The target is a type II toxin-antitoxin system VapC family toxin from bacteria.

Target sequence: MRVLLDTTYLYRFMEATAALTENDRRFFGARELQLYASAVSIWEMRLKHNARHASGERKSRFDPDDVIPLLENQGVTFLPMTIRHAARALETPLGHRDPFDELLLVQAQEEGLKLLTVDRLLVSHPLAVSSQDAGP

Starting nanobody binder, numbered sequentially along its chain: EVKLVESGGGLVQPGGSLRLSCAASGSISSFYATGWYRQTPGKQRDLVADILRESLTFYGDSVKGRFTISRDNTKNTVYLQMNSLKPEDTAVYYCYGEDYSDNSYWGQGTQVTVSS

Predicted starting complex, target first:
């Protein structure tokens, strides 16, 4: 299975093992699994890393410069944002949704991937999978 | 019946290193997860590190950057390289495996003590 990680799963890869559920562990333990991450998710990560709460603390502790090498060492392949990804519409539309979520689904559509997500509203999409529904 | 046997534990000074080994009596390729837990008296076992399939590695927050898990399928052995050891790393370390049939396997444990 060829799987595109959503931004939440990138954070789970960077956090302690306790961030992965038992179903996540079984899903990532599957044979012949190929993992992908989007440049769009890295851009979202940078925006949150540069953004600050009123306290002055960063909204995310994860710096893309640290995250990218770690994900590559895990065998995650990064997908660029292409003109095709920007131009194509989803065959199965979303309603009023975050443009980052729509774009990730468009990339899954155009690259022949499934989007792995924990978002309950996204997991019903034909291109989405959940570790709770797909494993064991 | 696959048996897991740990070795490499011992007494070490803070800042020191140890390498734990876990030898399996059978093929570890049948496991979707292999790794290490640790336990201090009166507490639950904590996942220290694991490898999913052959290459996806995950670490506990307190050990990330200091510990490295690896496996050698030809020797049916899982390793835990522990660097920059702290007194808080003192525990019994257990080798762990889980196969694709949801059977869990545990070693007997090896004591790691970090003290001056």
């Amino acid at each position: 299975m060829r799987v595109l990680l959503d931004t939440t799963y990138l954070y789970r890869f960077m956090e302690a093992t306790a961030a992965l559920t038992e179903n996540d562990r079984r899903f990532f333990g599957a044979r012949e699994l190929q993992l992908y991450a989007s440049a769009v998710s890295i851009w979202e990560m940078r925006l949150k890393h540069n953004a600050r709460h009123a306290s002055g603390e960063r909204k995310s502790r994860f710096d893309p410069d640290d995250v990218i090498p770690l994900l590559e060492n895990q065998g995650v392949t990064f997908l660029p944002m292409t003109i095709r990804h920007a131009a194509r519409a989803l065959e199965t539309p979303l309603g009023h949704r975050d443009p980052f979520d729509e774009l990730l689904l468009v990339q899954a559509q155009e690259e022949g991937l499934k989007l792995l997500t924990v978002d309950r509203l996204l997991v019903s999409h034909p291109l989405a999978v959940s570790s709770q529904d797909a494993g064991p | 019946e696959v048996k897991l046997v740990e070795s490499g534990g011992g007494l070490v000074q803070p800042g020191g290193s140890l390498r734990l080994s876990c030898a399996a009596s059978g093929s570890i390729s049948s496991f979707y997860a292999t790794g290490w837990y640790r336990q201090t008296p009166g507490k639950q076992r904590d996942l220290v590190a694991d490898i999913l399939r052959e290459s996806l590695t995950f670490y506990g927050d307190s050990v990330k950057g200091r510990f490295t898990i690896s496996r050698d399928n030809t020797k049916n052995t899982v390793y835990l390289q522990m660097n920059s050891l702290k007194p808080e790393d003192t525990a019994v370390y257990y080798c762990y495996g889980e196969d694709y049939s949801d059977n869990s396997y545990w070693g007997q444990g090896t004591q790691v003590t970090v003290s001056s």

All structures and binding outcomes described here are computed, not measured.

What happens if we mutate the binder's serine 30 to aspartate and glutamate 98 to aspartate, when neither has a steady contact with the target?

Result: Predicted binding is stronger, and this variant becomes the template for further mutations. Asp30 grazes target Arg31, Asp98 lies near the similarly charged target Glu22, and binder Tyr32 gains packing against target Arg25. That packing may help, but the contacts offer no clear explanation.

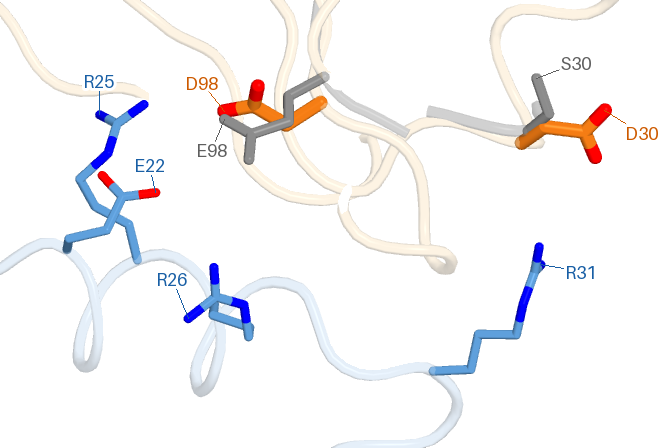
Serine 30 and glutamate 98 to aspartate, with old side chains gray, new ones orange, and target Glu22, Arg25, Arg26 and Arg31 blue. Each close-up shows one of several predicted models, with close polar atoms joined by dashes; the text counts only contacts that most of the models share.

Binder Tyr32, in CDR1, hydrogen-bonds to target Glu22 and rests on Arg25, Arg26 and Gly29. Binder Leu56, in CDR2, meets target Phe28, Leu35 and Gln74. What follows from tyrosine 32 to isoleucine with leucine 56 to valine?

Result: Predicted binding is much weaker, and no reliable pose emerges. The shorter side chains may fail to reach their partners.

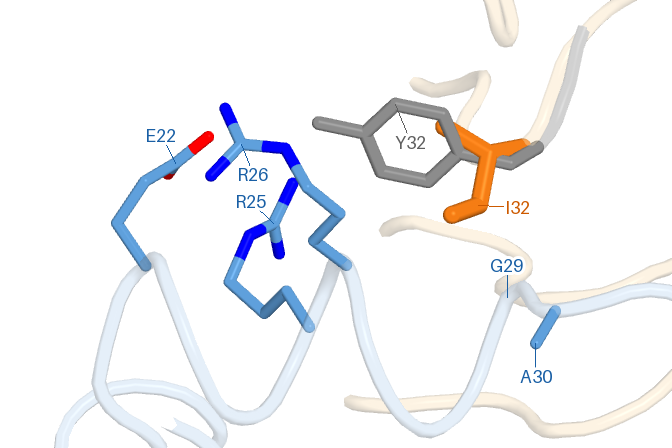
Tyrosine 32 to isoleucine, overlaid on the template's pose beside target Glu22, Arg25, Arg26 and Gly29.

Binder Phe58 lies against target Phe13, Thr17 and Leu20. What if we combine leucine 56 to asparagine with phenylalanine 58 to tyrosine?

Result: The pair is computed to be highly unfavorable, leaving the binder's placement uncertain. Both mutations bring polar groups to largely hydrophobic surfaces, where burial is probably costly.

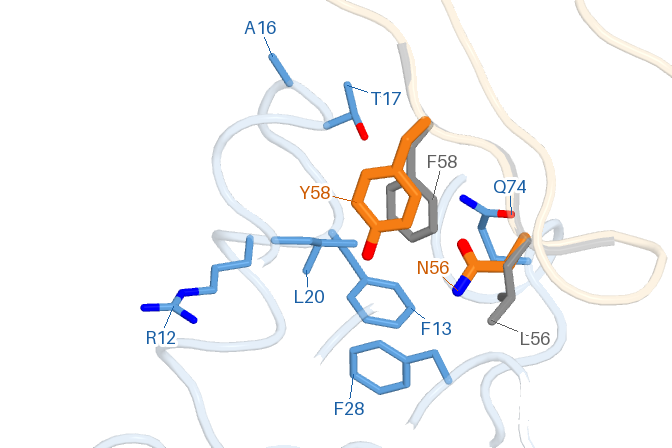
Leucine 56 to asparagine and phenylalanine 58 to tyrosine, on the template's pose near target Phe13, Leu20 and Phe28.

Binder Leu52 sits against target Arg25 and Phe28, while binder Ser55 brushes target Gln74. How do leucine 52 to histidine and serine 55 to glutamine fare?

Result: The modelled interaction gets far weaker, with no dependable arrangement. Polar histidine may be a poor substitute for leucine beside the target's aromatic ring.

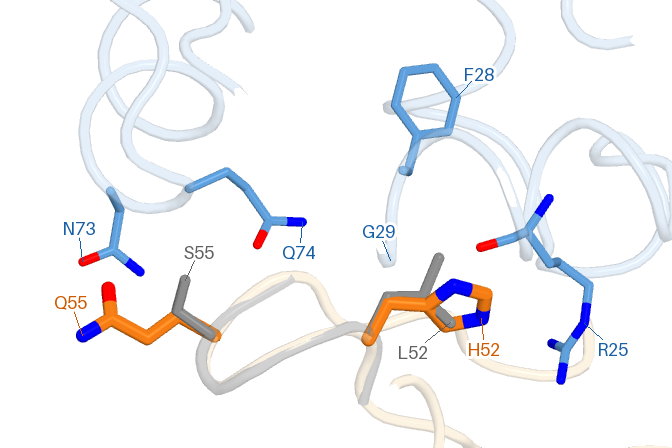
Leucine 52 to histidine and serine 55 to glutamine, on the template's pose near target Arg25, Phe28 and Gln74.

Binder Tyr32 covers the target's arginine-bearing helix, and Tyr100, in CDR3, touches target Arg31 and hydrogen-bonds to the Gly29 backbone. What about tyrosine 32 to glutamate and tyrosine 100 to aspartate?

Result: This is predicted to weaken binding greatly, and no convincing pose is found. Complementary charge apparently cannot replace the rings' packing.

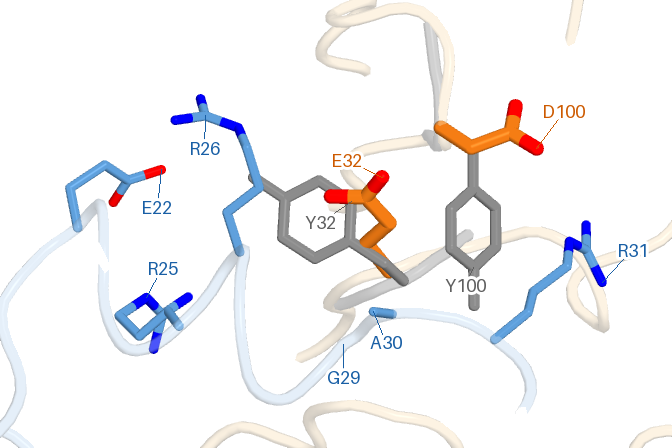
Tyrosine 32 to glutamate and tyrosine 100 to aspartate, on the template's pose near target Arg25, Arg26 and Arg31.

Next to binder Leu56, Thr57 makes a backbone hydrogen bond to target Gln74. What do leucine 56 to methionine and threonine 57 to alanine do?

Result: They are predicted to be harmless, with no clear gain, so the template stays. Met56 keeps leucine's partners and adds target Phe13, while Ala57 retains the bond. Methionine plausibly supplies similar hydrophobic bulk, and a backbone bond needs no threonine side chain.

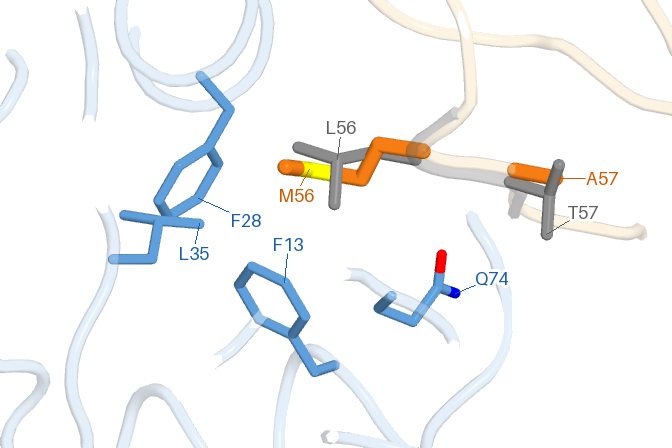
Leucine 56 to methionine and threonine 57 to alanine, with target Phe13, Phe28, Leu35 and Gln74.

Suppose threonine 57 to alanine comes instead with leucine 52 to phenylalanine, facing target Arg25 and Phe28. What would you expect?

Result: Predicted binding is weaker, although Phe52 keeps both partners and adds target Leu20, and Ala57 holds its bond. Since the previous variant tolerates alanine, suspicion falls on the bulkier ring's fit.

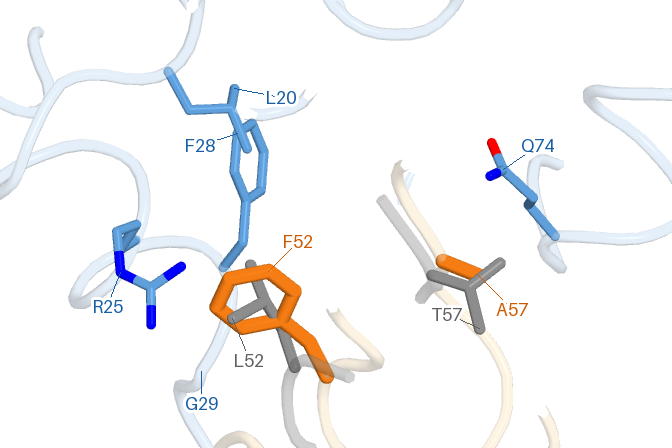
Leucine 52 to phenylalanine and threonine 57 to alanine, with target Leu20, Arg25, Phe28 and Gln74.

Binder Leu52 touches target Arg25, and binder Asp98 sits near the negative target Glu22. How about leucine 52 to lysine with aspartate 98 to isoleucine?

Result: The combination is predicted to be very harmful, and the binder cannot be placed reliably. Putting lysine beside arginine may outweigh any relief from separating the acids.

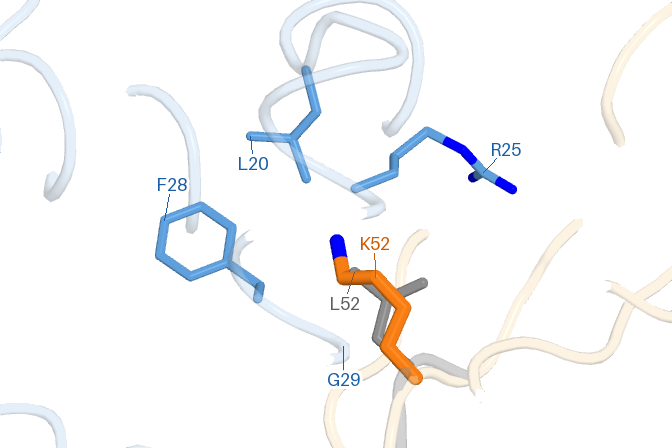
Leucine 52 to lysine, on the template's pose near target Leu20, Arg25 and Phe28.

Binder Ser55 only skims target Gln74, and binder Ser104 has no lasting contact. What comes of serine 55 to arginine and serine 104 to threonine?

Result: The modelled interaction gets stronger, and both mutations join the template. Arg55 hydrogen-bonds to the backbone of target Phe28 and Ala30, while Thr104 stays uninvolved. The new bonds may outweigh those lost from binder Tyr59 and Tyr96 to target Thr17 and Arg25, respectively.

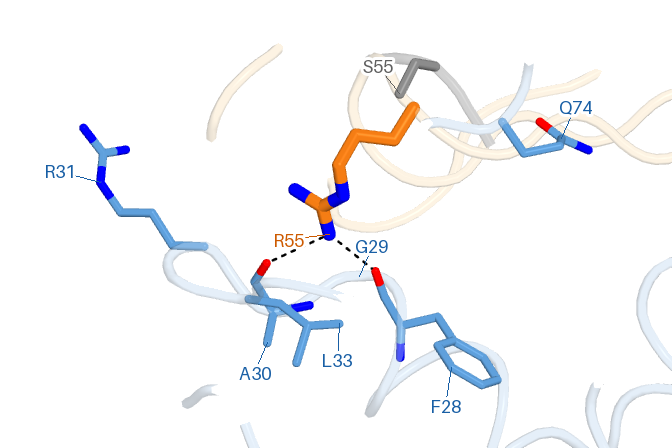
Serine 55 to arginine, with target Phe28, Ala30 and Gln74.

Binder Asp50 forms a salt bridge with target Arg25, and binder Arg53 lies against target Gly29 and Arg31. Where do aspartate 50 to tyrosine and arginine 53 to glycine lead?

Result: They are predicted to strengthen binding and are carried forward. Tyr50 rests on target Thr17 and Arg25, and Gly53 grazes target Phe28 and Gly29. Added packing, less repulsion from target Arg31, or both could be responsible.

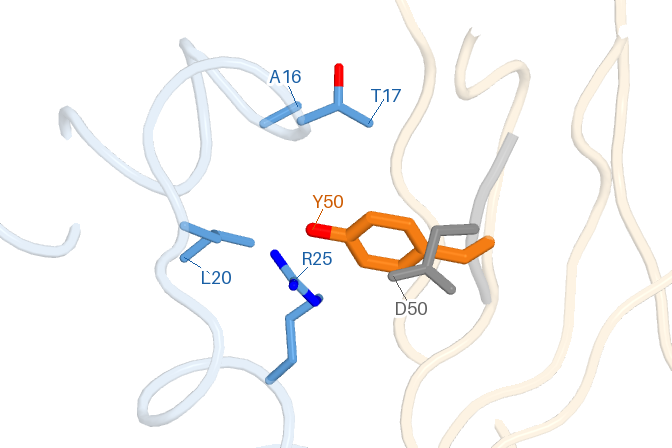
Aspartate 50 to tyrosine, with target Thr17, Leu20 and Arg25.

Binder Leu56 still meets target Phe28, Leu35 and Gln74, and binder Thr57 bonds to that glutamine. What if we try leucine 56 to histidine and threonine 57 to asparagine?

Result: Predicted binding is far weaker. His56 keeps target Leu35 and bonds to the Gln74 backbone but loses Phe28, while binder Asn57 loses threonine's bonds. The new polar contact seems poor compensation.

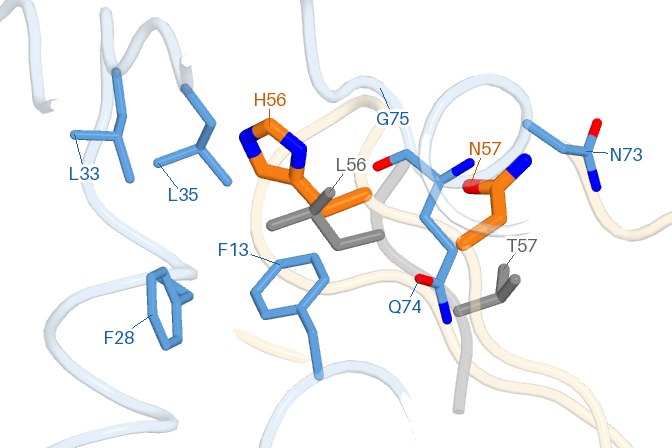
Leucine 56 to histidine and threonine 57 to asparagine, with target Phe28, Leu35 and Gln74.

With binder Tyr50 on target Thr17 and Arg25, what is the effect of tyrosine 50 to histidine plus leucine 56 to glutamate?

Result: The variant is computed to be strongly unfavorable and has no trustworthy pose. Burying a charge against target Phe28 and Leu35 is a likely cause.

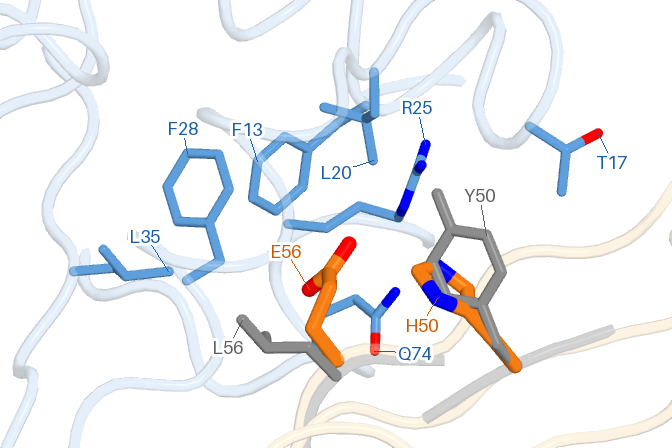
Tyrosine 50 to histidine and leucine 56 to glutamate, on the template's pose near target Arg25, Phe28 and Leu35.

Binder Tyr100 now hydrogen-bonds with target Arg26 and Gly29 and leans on Arg31. What happens with tyrosine 50 to isoleucine and tyrosine 100 to phenylalanine?

Result: The pair is predicted to be helpful and enters the template. Ile50 contacts target Arg25, Phe100 only brushes target Arg26 and Gly29, and binder Asp61 gains a salt bridge to target Arg61. That bridge may contribute, since the mutated residues' own contacts do not explain the gain.

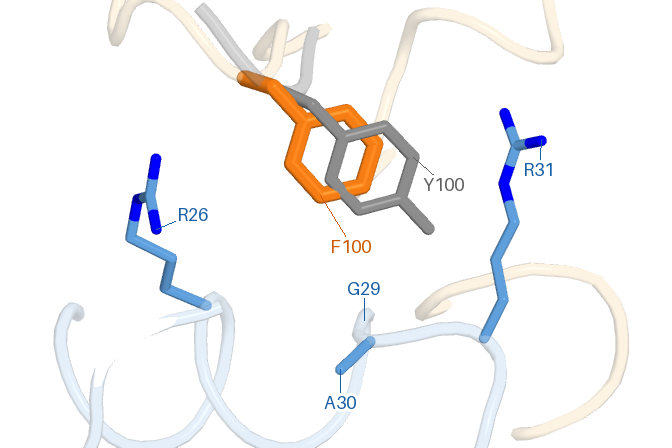
Tyrosine 100 to phenylalanine, with target Arg26, Gly29 and Arg31.

Binder Thr57 bonds to target Gln74, and binder Phe58 nestles against target Phe13, Ala16 and Leu20. How do threonine 57 to histidine and phenylalanine 58 to threonine compare?

Result: The modelled interaction gets much weaker. His57 keeps the backbone bond, but Thr58 reaches only target Ala16 and Thr17, and binder Asp61 loses its salt bridge. Removing the ring probably uncovers a hydrophobic patch.

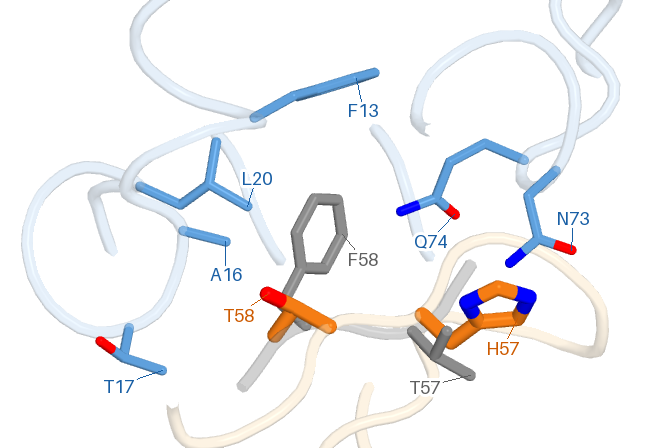
Threonine 57 to histidine and phenylalanine 58 to threonine, with target Phe13, Ala16, Leu20 and Gln74.

Binder Ile50 leans on target Arg25, while binder Glu54 has no steady partner. What about isoleucine 50 to aspartate and glutamate 54 to glutamine?

Result: This is predicted to weaken binding sharply. Asp50 regains its salt bridge to target Arg25, Gln54 finds no partner, and binder Asp61 loses its bridge. Stripping water from Asp50 may cost more than the charge pairing returns.

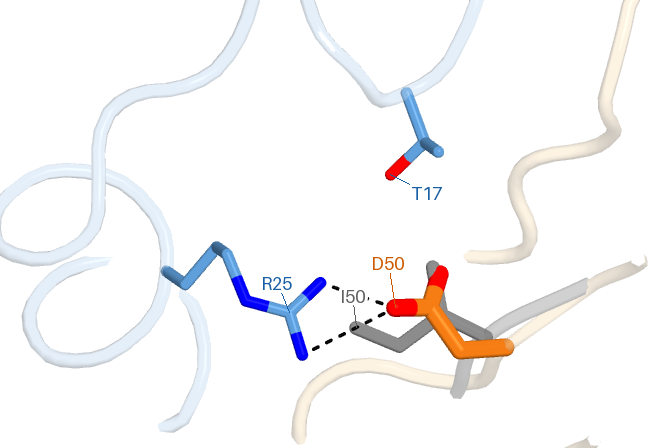
Isoleucine 50 to aspartate, with target Thr17 and Arg25.

Binder Leu56 covers target Phe28 and Leu35, whereas binder Tyr59 just skims target Ala16 and Thr17. What do leucine 56 to serine and tyrosine 59 to leucine bring?

Result: Predicted binding is much weaker, with no settled pose. Serine is probably too small and polar for that patch.

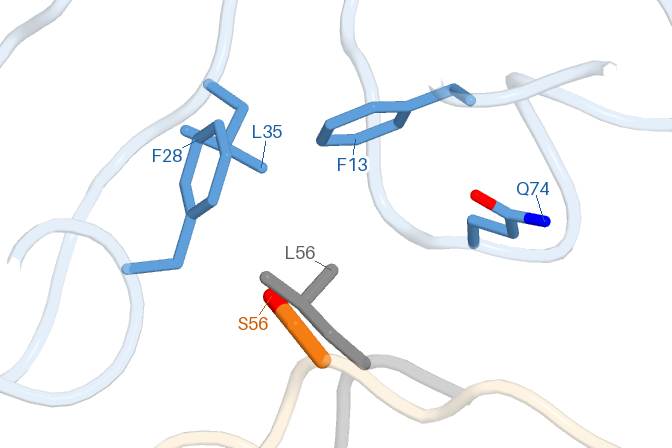
Leucine 56 to serine, on the template's pose near target Phe28, Leu35 and Gln74.

Binder Gly53 and Phe100 both lightly touch target Gly29. What if we mutate glycine 53 to arginine and phenylalanine 100 to tyrosine, their starting identities?

Result: The reversal is computed to be unfavorable. Both residues contact target Arg31, and Tyr100 bonds to the target's Gly29 backbone, but binder Asp61 loses its salt bridge. That loss, or repulsion between the arginines, may be responsible.

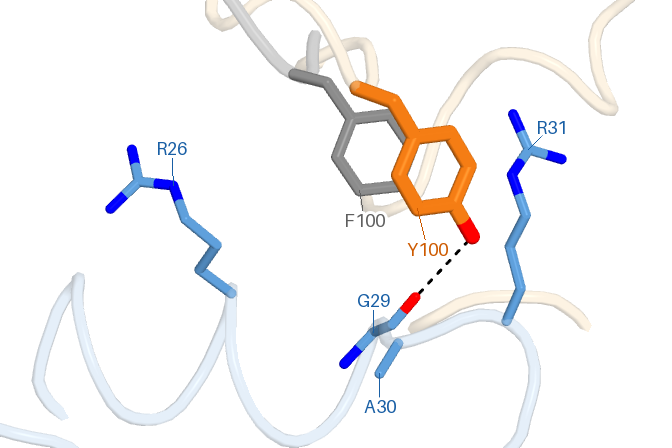
Phenylalanine 100 to tyrosine, with target Arg26, Gly29 and Arg31.

Target Arg25 supports binder Ile50 and grazes binder Tyr96. What follows from isoleucine 50 to leucine and tyrosine 96 to arginine?

Result: Predicted binding is about the same, and the template stays. Leu50 preserves the packing. Arg96 forms a salt bridge with target Glu22 but also approaches Arg25, so attraction and repulsion may cancel.

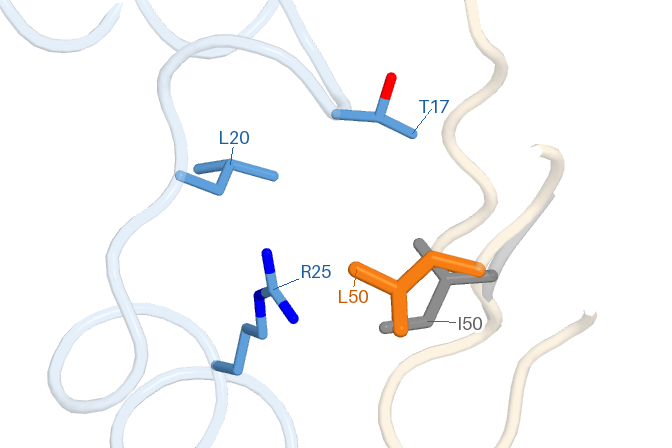
Isoleucine 50 to leucine, with target Thr17, Leu20 and Arg25.

The best design is the template carrying Asp30, Ile50, Gly53, Arg55, Asp98, Phe100 and Thr104. Its interface is confidently modelled, and its predicted binding is far stronger than the starting nanobody's.

Final sequence: EVKLVESGGGLVQPGGSLRLSCAASGSISDFYATGWYRQTPGKQRDLVAIILGERLTFYGDSVKGRFTISRDNTKNTVYLQMNSLKPEDTAVYYCYGDDFSDNTYWGQGTQVTVSS

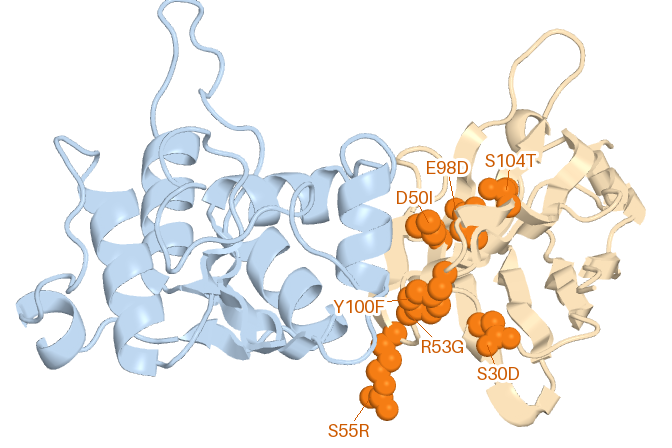
The final complex, with the target pale blue, the binder pale orange and the mutated side chains as orange spheres.

So what does this target want? The predictions favor a hydrophobic CDR2: isoleucine or leucine at 50 against target Arg25, leucine at 52 against target Arg25 and Phe28, leucine or methionine at 56 against target Phe28 and Leu35, and phenylalanine at 58 against target Phe13 and Leu20. Binder position 57 bonds through its backbone and can accept alanine.

Around this core, the favored design keeps Tyr32 on the target helix and salt bridges from binder Asp61 and Asp102 to target Arg61 and Arg26, respectively. Binder Gly53, Arg55 and Phe100 accompany predicted gains, though none makes a prominent final contact.

Because the mutations come in pairs, individual preferences remain inferences. Still, the predictions argue against smaller or polar residues at 56, aromatic or positive ones at 52, replacing Tyr32 or Phe58, and trading packing for acidic side chains simply because target arginines are near.